A tyrosine on a helix, with charged loops and nonpolar side chains nearby, marks the site considered here on a DUF6922 domain-containing protein from the Chryseobacterium group. The binder is a nanobody (VHH). Every structure described, and every gain, loss or tie, is a computational estimate rather than a measurement.

The target, possibly one domain of the full protein: MQKSSKLHPDFSKIPRFLFWDTDFDGIDWEKKYVAVIKRVFERGSDEAKSEIEQFYGKELVTMVLNSKSTKPMHLHINK

The starting nanobody: QVQLQESGGGLVQSGGSLRLSCAASRNDARIRLAGWYRQAPGNQRELVASISSDGTALYVDSVKGRFTISRDIAENTVYLQMNSLNPEDTAVYYCKGRLLLGSTMNDYWGKGTQVTVSS

This is the structural model for those sequences.
């Protein structure tokens, strides 16, 4: 259980250029999950989408993608 | 060792309210991302609300305006306030949390609490 814990998605599957507008190493993957999911599903490869579903769970991803409220620009967090 | 425990379920008449709580068994296992799921008999478990560590909340359309997910950081607890309940809300409600203990993050499920809404 503890050995496979993840603090972030597998970065070999999530290209850094998807988040060109923010500090990639400073992304809080748990706080900004809405923006992360939307960005990856808007612009990412099938591999990146699959990794995001594994990281957050398909149900949360589906709920986020059906949401009307959030624009990708909320991922732009430099602080 | 770390467990999530739901409470606050029960029987309520249509139009009524309930408040569910989800607490971690250890205060040093900090809830970072949490959600409330529900499962009615014969249906798949569905996510109804989620909340991040900064308080950002998201809801499915069927509960928007009626349910409010919130958290108390000091008590390391997540809540679901359910108002204007109807019989279609009848389900077992589960808390799922992604908890940080030290440098390790893991997912945990509670055992569920029954919510029954009578007409």
């Amino acid at each position: 259980m503890q050995k496979s814990s993840k603090l972030h998605p597998d970065f070999s599957k999530i290209p850094r250029f998807l988040f060109w507008d923010t500090d990639f190493d400073g992304i809080d993957w748990e706080k900004k999950y809405v923006a992360v999911i939307k960005r990856v599903f808007e612009r990412g490869s099938d591999e990146a989408k699959s990794e995001i579903e594994q990281f957050y769970g398909k149900e949360l991803v589906t709920m986020v993608l059906n949401s009307k409220s959030t624009k990708p620009m909320h991922l732009h967090i430099n602080k | 060792q770390v467990q999530l425990q739901e409470s606050g379920g029960g029987l309520v008449q249509s139009g009524g309210s309930l408040r569910l709580s989800c607490a971690a068994s250890r205060n040093d296992a900090r809830i970072r991302l949490a959600g409330w799921y529900r499962q009615a008999p014969g249906n798949q478990r569905e996510l109804v609300a989620s909340i991040s560590s900064d308080g950002t909340a998201l809801y499915v359309d069927s509960v928007k305006g009626r349910f409010t997910i919130s958290r108390d950081i000091a008590e390391n607890t997540v809540y679901l306030q359910m108002n204007s309940l109807n019989p279609e809300d009848t389900a077992v409600y589960y808390c799922k949390g992604r908890l940080l203990l030290g440098s390790t993050m893991n997912d945990y499920w509670g055992k569920g609490t029954q919510v029954t809404v009578s007409s």

Residues are numbered sequentially along each chain, not by an antibody scheme. All changes are in the nanobody. Each mutant is built from and compared with the parent, meaning the best design so far.

## Mutant 1: L33→V and S52→H

L33→V shortens a nonpolar side chain in CDR1, and S52→H puts a ring in place of a small hydroxyl in CDR2. The starting design has no reliable placement on the target, so neither old residue has assignable contacts. The mutant ranks worse. Its placement is also uncertain, leaving no structural explanation.

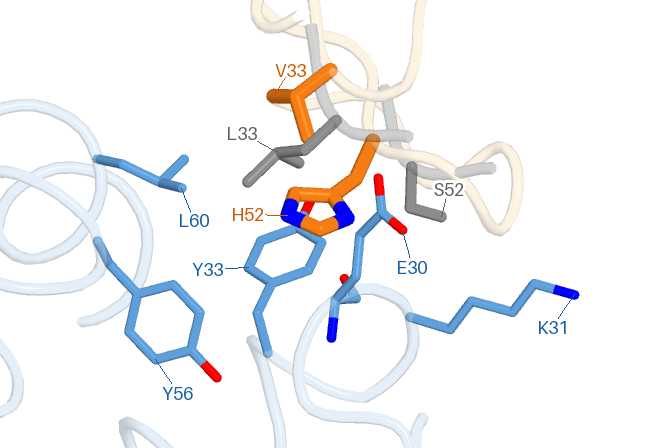
L33→V and S52→H, with old side chains in gray, new ones in orange, and target residues including E30, Y33 and Y56 in blue. Throughout, dashed lines are the polar contacts of just the one model drawn; the text counts only contacts that most of the models share.

## Mutant 2: S52→F and K96→Y

S52→F in CDR2 and K96→Y in CDR3 add two aromatic rings and remove a positive charge, at positions whose partners are unknown. Together they are predicted to diminish binding. No dependable pose emerges to show which change is responsible.

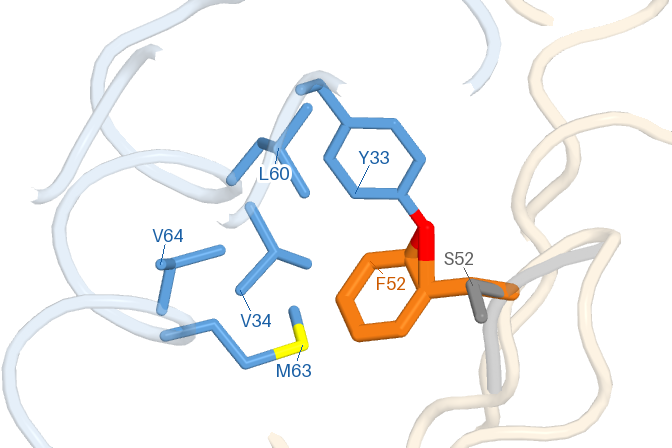
S52→F near target Y33, V34 and M63, with the parent laid onto the mutant's pose.

## Mutant 3: S103→A

S103→A removes the hydroxyl from a CDR3 serine with no established contacts. The ranking is essentially unchanged, and the parent is kept. The pose remains unresolved, but the tie suggests that this hydroxyl matters little.

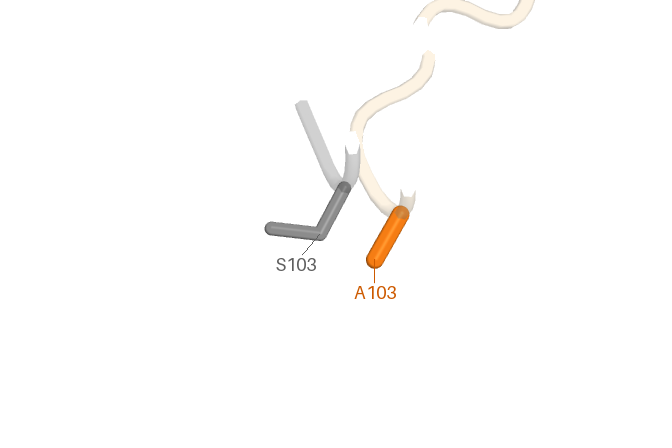
S103→A, with no target residue close enough to be drawn.

## Mutant 4: R32→F

R32→F trades a flexible, positive CDR1 side chain, its partners undetermined, for a neutral ring. This is expected to reduce affinity. Arginine may offer something that phenylalanine lacks, though neither model is firm enough to show what.

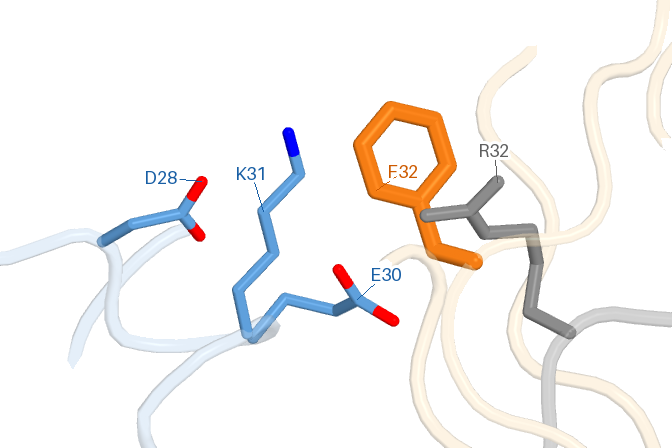
R32→F beside target D28, E30 and K31.

## Mutant 5: S50→L and N106→W

S50→L in CDR2 and N106→W in CDR3 replace two polar residues, neither with defined contacts, by larger hydrophobic ones. The mutant is predicted to bind more weakly. It still has no settled position, so the cause is unclear.

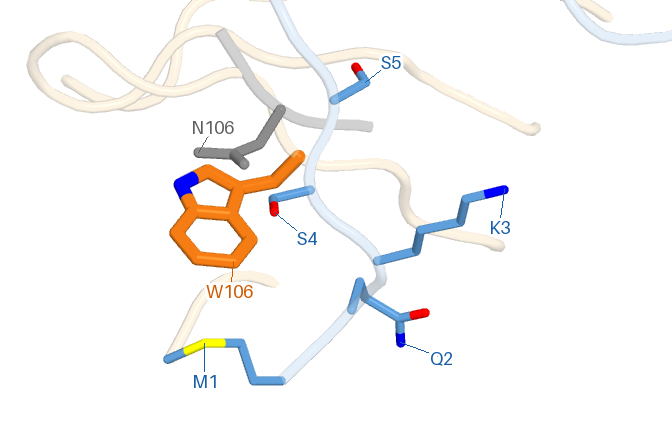
N106→W with target residues M1 through S5.

## Mutant 6: S103→D and M105→A

In CDR3, S103→D adds a negative charge and M105→A cuts a long side chain to a methyl group. The parent is still the starting design, with its contacts undefined. This mutant ranks far better and becomes the parent.

A credible pose now appears, with binder A105 resting against target K6 and L7, while binder D103 only grazes that leucine. Alanine may let CDR3 approach this loop where methionine would crowd it, and aspartate may suit the target's lysine-rich N-terminal stretch. Because the changes come together, neither can take the credit alone.

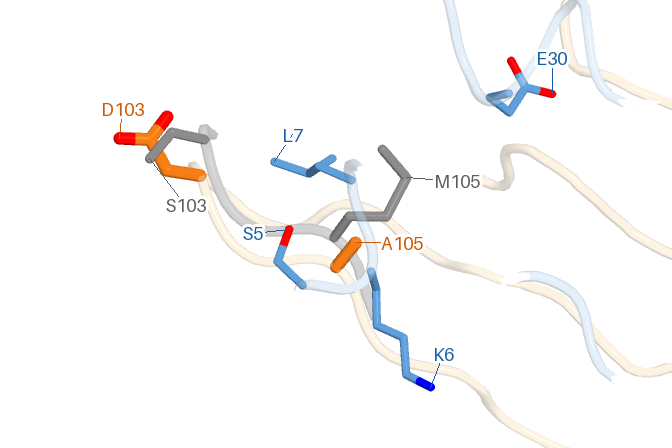
S103→D and M105→A with target S5, K6, L7 and E30.

## Mutant 7: L101→R and A105→L

L101→R charges a CDR3 position that has no consistent partner, and A105→L enlarges the residue lying against target K6 and L7. Predicted binding falls sharply, and the pose becomes uncertain. Crowding at binder position 105 is plausible, but the new arginine could also be unwelcome near the target's lysines.

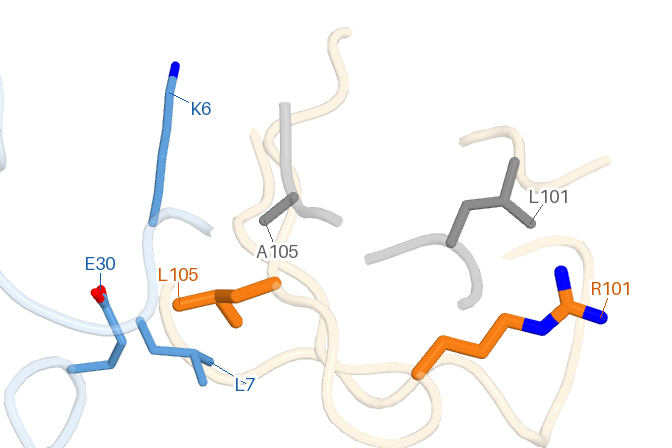
L101→R and A105→L with target K6, L7 and E30.

## Mutant 8: R32→L

R32→L replaces a CDR1 arginine that lies against target E30 and forms a salt bridge with it, close to the like charge of target K31. The mutant ranks far worse.

Leucine still touches target E30 but cannot pair with its charge, and binder L33 and S53 lose their backbone hydrogen bonds to that glutamate. Binder R98 gains a salt bridge to E30 and contact with target F55, while binder L100 reaches target L7. The interface seems to shift, with gains in CDR3 failing to offset the looser hold of CDR1 and CDR2.

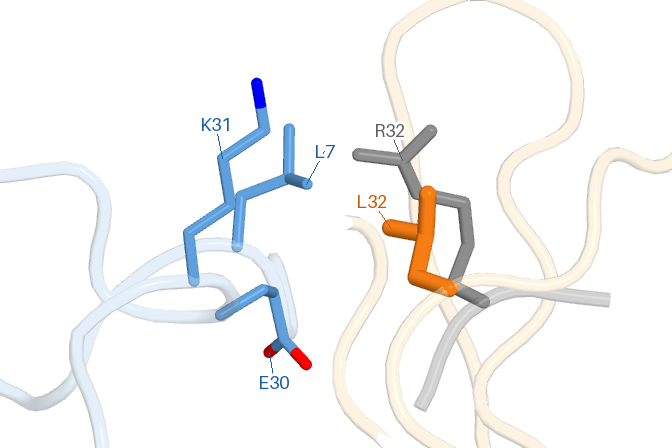
R32→L with target L7, E30 and K31.

## Mutant 9: D54→T and A105→M

D54→T neutralizes a CDR2 residue touching target K31, and A105→M restores methionine where alanine meets target K6 and L7. The pair is expected to reduce affinity greatly, and the nanobody can no longer be placed reliably. This fits limited room at binder position 105, although losing an acid beside a lysine may contribute.

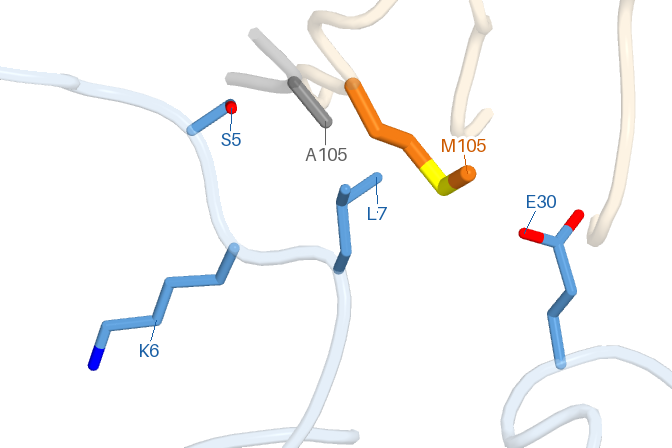
A105→M with target S5, K6, L7 and E30.

## Mutant 10: S52→L and Y59→S

In CDR2, S52→L enlarges a serine that sits against target Y33, while Y59→S removes a ring that only brushes target M63. Much weaker binding is predicted, with no trustworthy pose. Leucine may be too large beside the target tyrosine, but its effect cannot be separated from the loss of the binder's own ring.

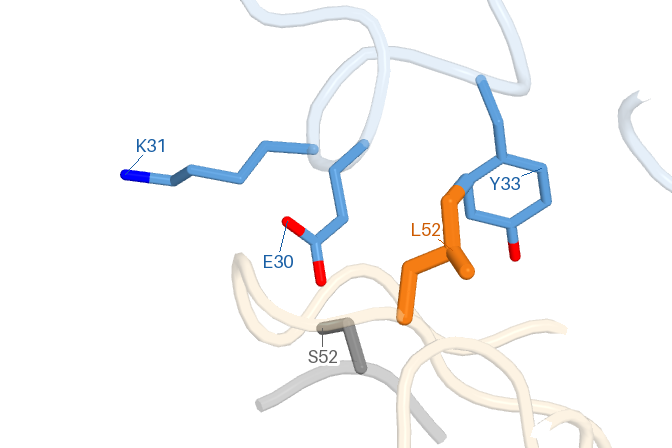
S52→L with target E30, K31 and Y33.

## Mutant 11: A105→G

A105→G deletes the methyl group that contacts target K6 and L7. The mutant ranks worse. Glycine hardly reaches either residue, although binder L100 picks up contact with target L7. This single change suggests that the methyl is useful, either filling a small space or keeping CDR3 less flexible.

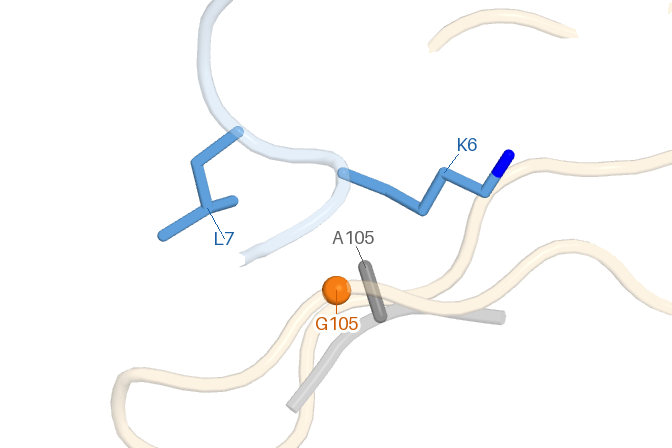
A105→G beside target K6 and L7.

## Mutant 12: R98→E

R98→E reverses a charge in CDR3. The arginine hydrogen-bonds to the backbone of target K6 and F55, and lies against that lysine despite their like charges. The change is predicted to diminish binding.

Glutamate makes only glancing contact with target K6 and E30, and binder R32 loses its salt bridge to E30. A carboxylate cannot donate hydrogen bonds to backbone carbonyls, and those bonds probably outweigh the repulsion that arginine brings.

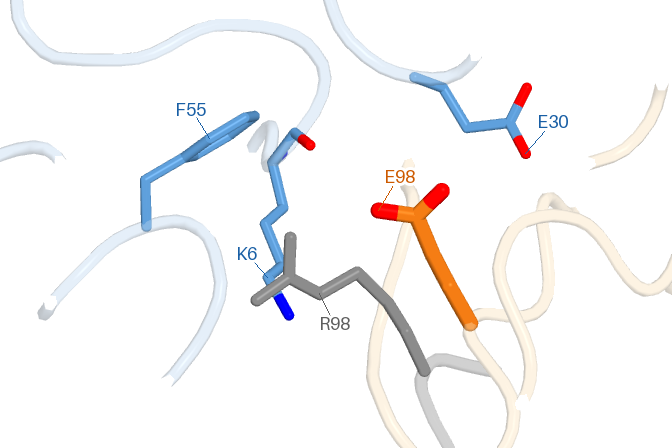
R98→E with target K6, E30 and F55.

## Mutant 13: S52→Y and D107→G

S52→Y puts a large ring where serine meets target Y33, and D107→G removes a CDR3 side chain that forms a salt bridge with target K6. This combination ranks far worse and leaves the pose undefined. Crowding at the target tyrosine, the missing charge pair, or both could be responsible.

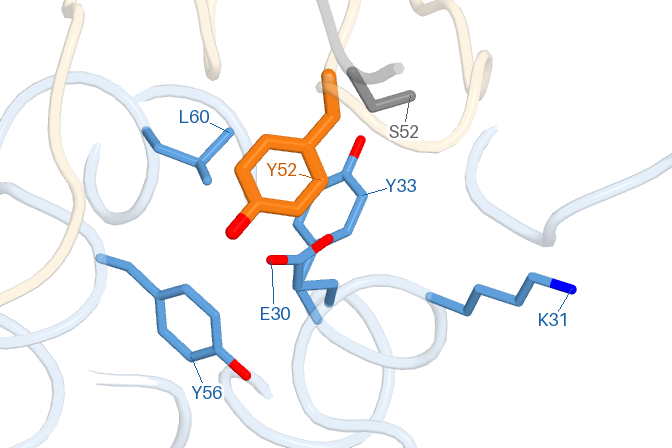
S52→Y among target residues including E30, Y33 and Y56.

## Mutant 14: D54→S and A57→E

D54→S takes away the acid next to target K31, while A57→E adds one at a CDR2 position that lightly touches target Y33. Expected affinity drops steeply, and no clear pose survives. Net charge is unchanged, so the location of the charge or the added bulk may be what matters.

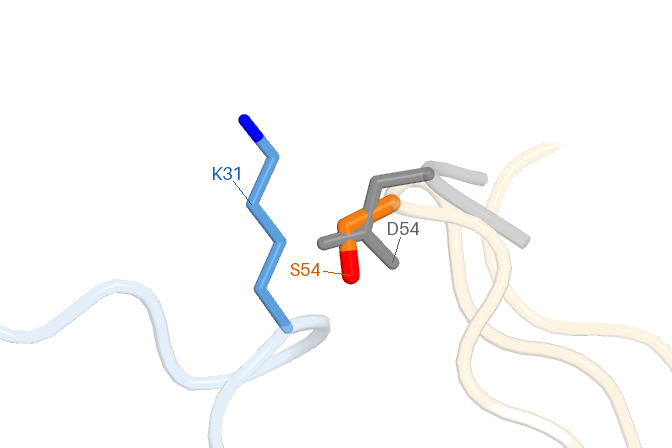
D54→S beside target K31.

## Mutant 15: Y59→M

Y59→M exchanges the CDR2 tyrosine that skims target M63 for a flexible, nonpolar chain. The mutant is predicted to bind more tightly, and the change joins S103→D and M105→A in the parent. Methionine's contact with target M63 is equally faint, so the contacts do not explain the gain.

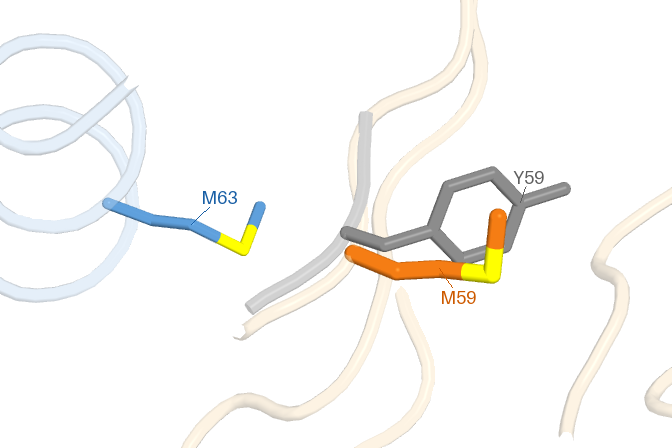
Y59→M beside target M63.

## Mutant 16: R32→L and L58→V

R32→L removes an arginine that, in this parent, forms salt bridges with target D28 and E30. L58→V shortens a CDR2 leucine lying against target V34, M63, V64 and S67. The pair is expected to enhance affinity, and both changes are carried forward.

Binder L32 stays against target E30, and binder V58 meets target Y33, M63 and V64, while binder Y37 loses contact with target E59. R32→L alone ranks far worse in mutant 8, but here the backbone hydrogen bonds to target E30 survive. Valine may seat CDR2 in a way that preserves them, though it is never tested alone and the parent now also carries M59. A change's effect can depend on its background.

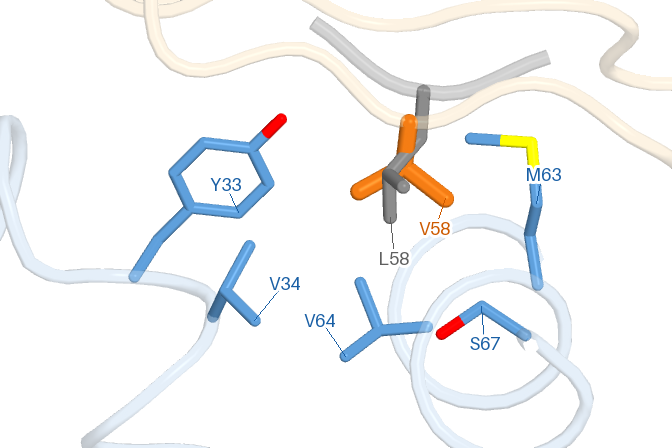
L58→V with target Y33, V34, M63, V64 and S67.

## Mutant 17: S50→F

S50→F replaces a CDR2 serine that both touches and hydrogen-bonds to target Y33. The result ranks far worse. Phenylalanine contacts target Y33 and L60 but cannot make the hydrogen bond. Binder L33 also loses its backbone bond to target E30 and its contacts with target Y33 and Y56, suggesting that the ring pushes CDR1 away.

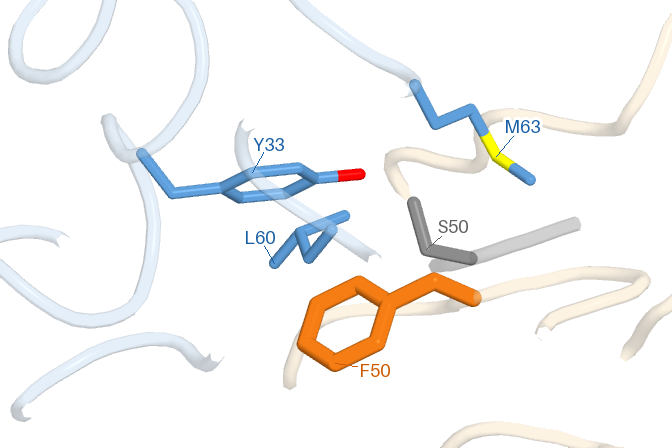
S50→F with target Y33, L60 and M63.

## Mutant 18: S50→T

S50→T adds a methyl group to the same serine, whose hydroxyl bonds to target Y33. Predicted binding is about the same, and the parent stays. Threonine keeps the hydrogen bond and touches target L60 and M63. A small side chain with a hydroxyl appears sufficient, with no evident benefit from the new nonpolar contacts.

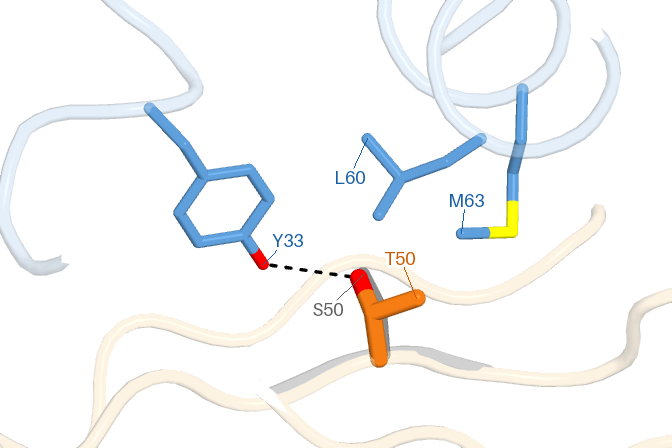
S50→T with target Y33, L60 and M63.

## What this target wants from a binder

The best design overall is mutant 16, carrying R32→L, L58→V, Y59→M, S103→D and M105→A. It ranks far better than the start, and its interface is predicted with confidence.

Its sequence: QVQLQESGGGLVQSGGSLRLSCAASRNDARILLAGWYRQAPGNQRELVASISSDGTAVMVDSVKGRFTISRDIAENTVYLQMNSLNPEDTAVYYCKGRLLLGDTANDYWGKGTQVTVSS

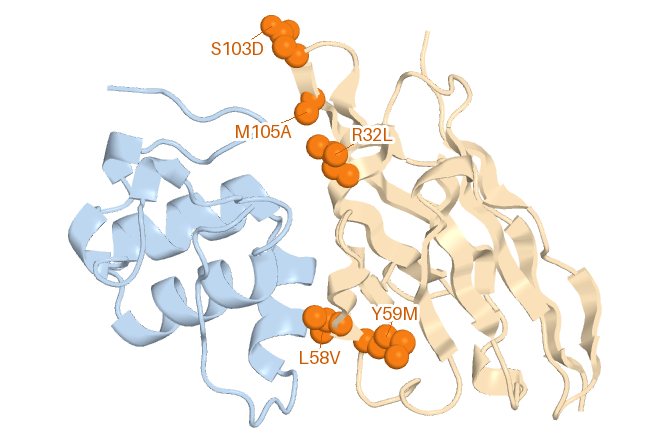
The final complex, with the target in pale blue, the nanobody in pale orange, and side chains that differ from the start as orange spheres.

Around target Y33, the predictions favor compact side chains: serine or threonine at binder position 50 for a hydrogen bond, serine at 52, and a backbone hydrogen bond involving binder T56. The neighboring helical surface, including target L60, M63 and V64, suits aliphatic residues, supplied by binder L33, V58 and the framework's L47 and V60. Methionine is preferred to tyrosine at binder position 59, for no clear reason.

At target E30, the favored arrangement keeps backbone hydrogen bonds with binder L33 and S53, with binder D54 beside target K31. Leucine can serve at binder position 32 in a background that retains those bonds.

At target K6 and L7, the models favor alanine at binder position 105 and a hydrogen-bonding arginine at 98, accompanied by nonpolar contact from binder L100 and a salt bridge from binder D107.

The predictions argue most directly against phenylalanine at binder position 50, glutamate at 98 and glycine at 105. Bulk at 52 or 105 and removal of the acids at 54 or 107 also look unfavorable, though that evidence comes only from paired changes.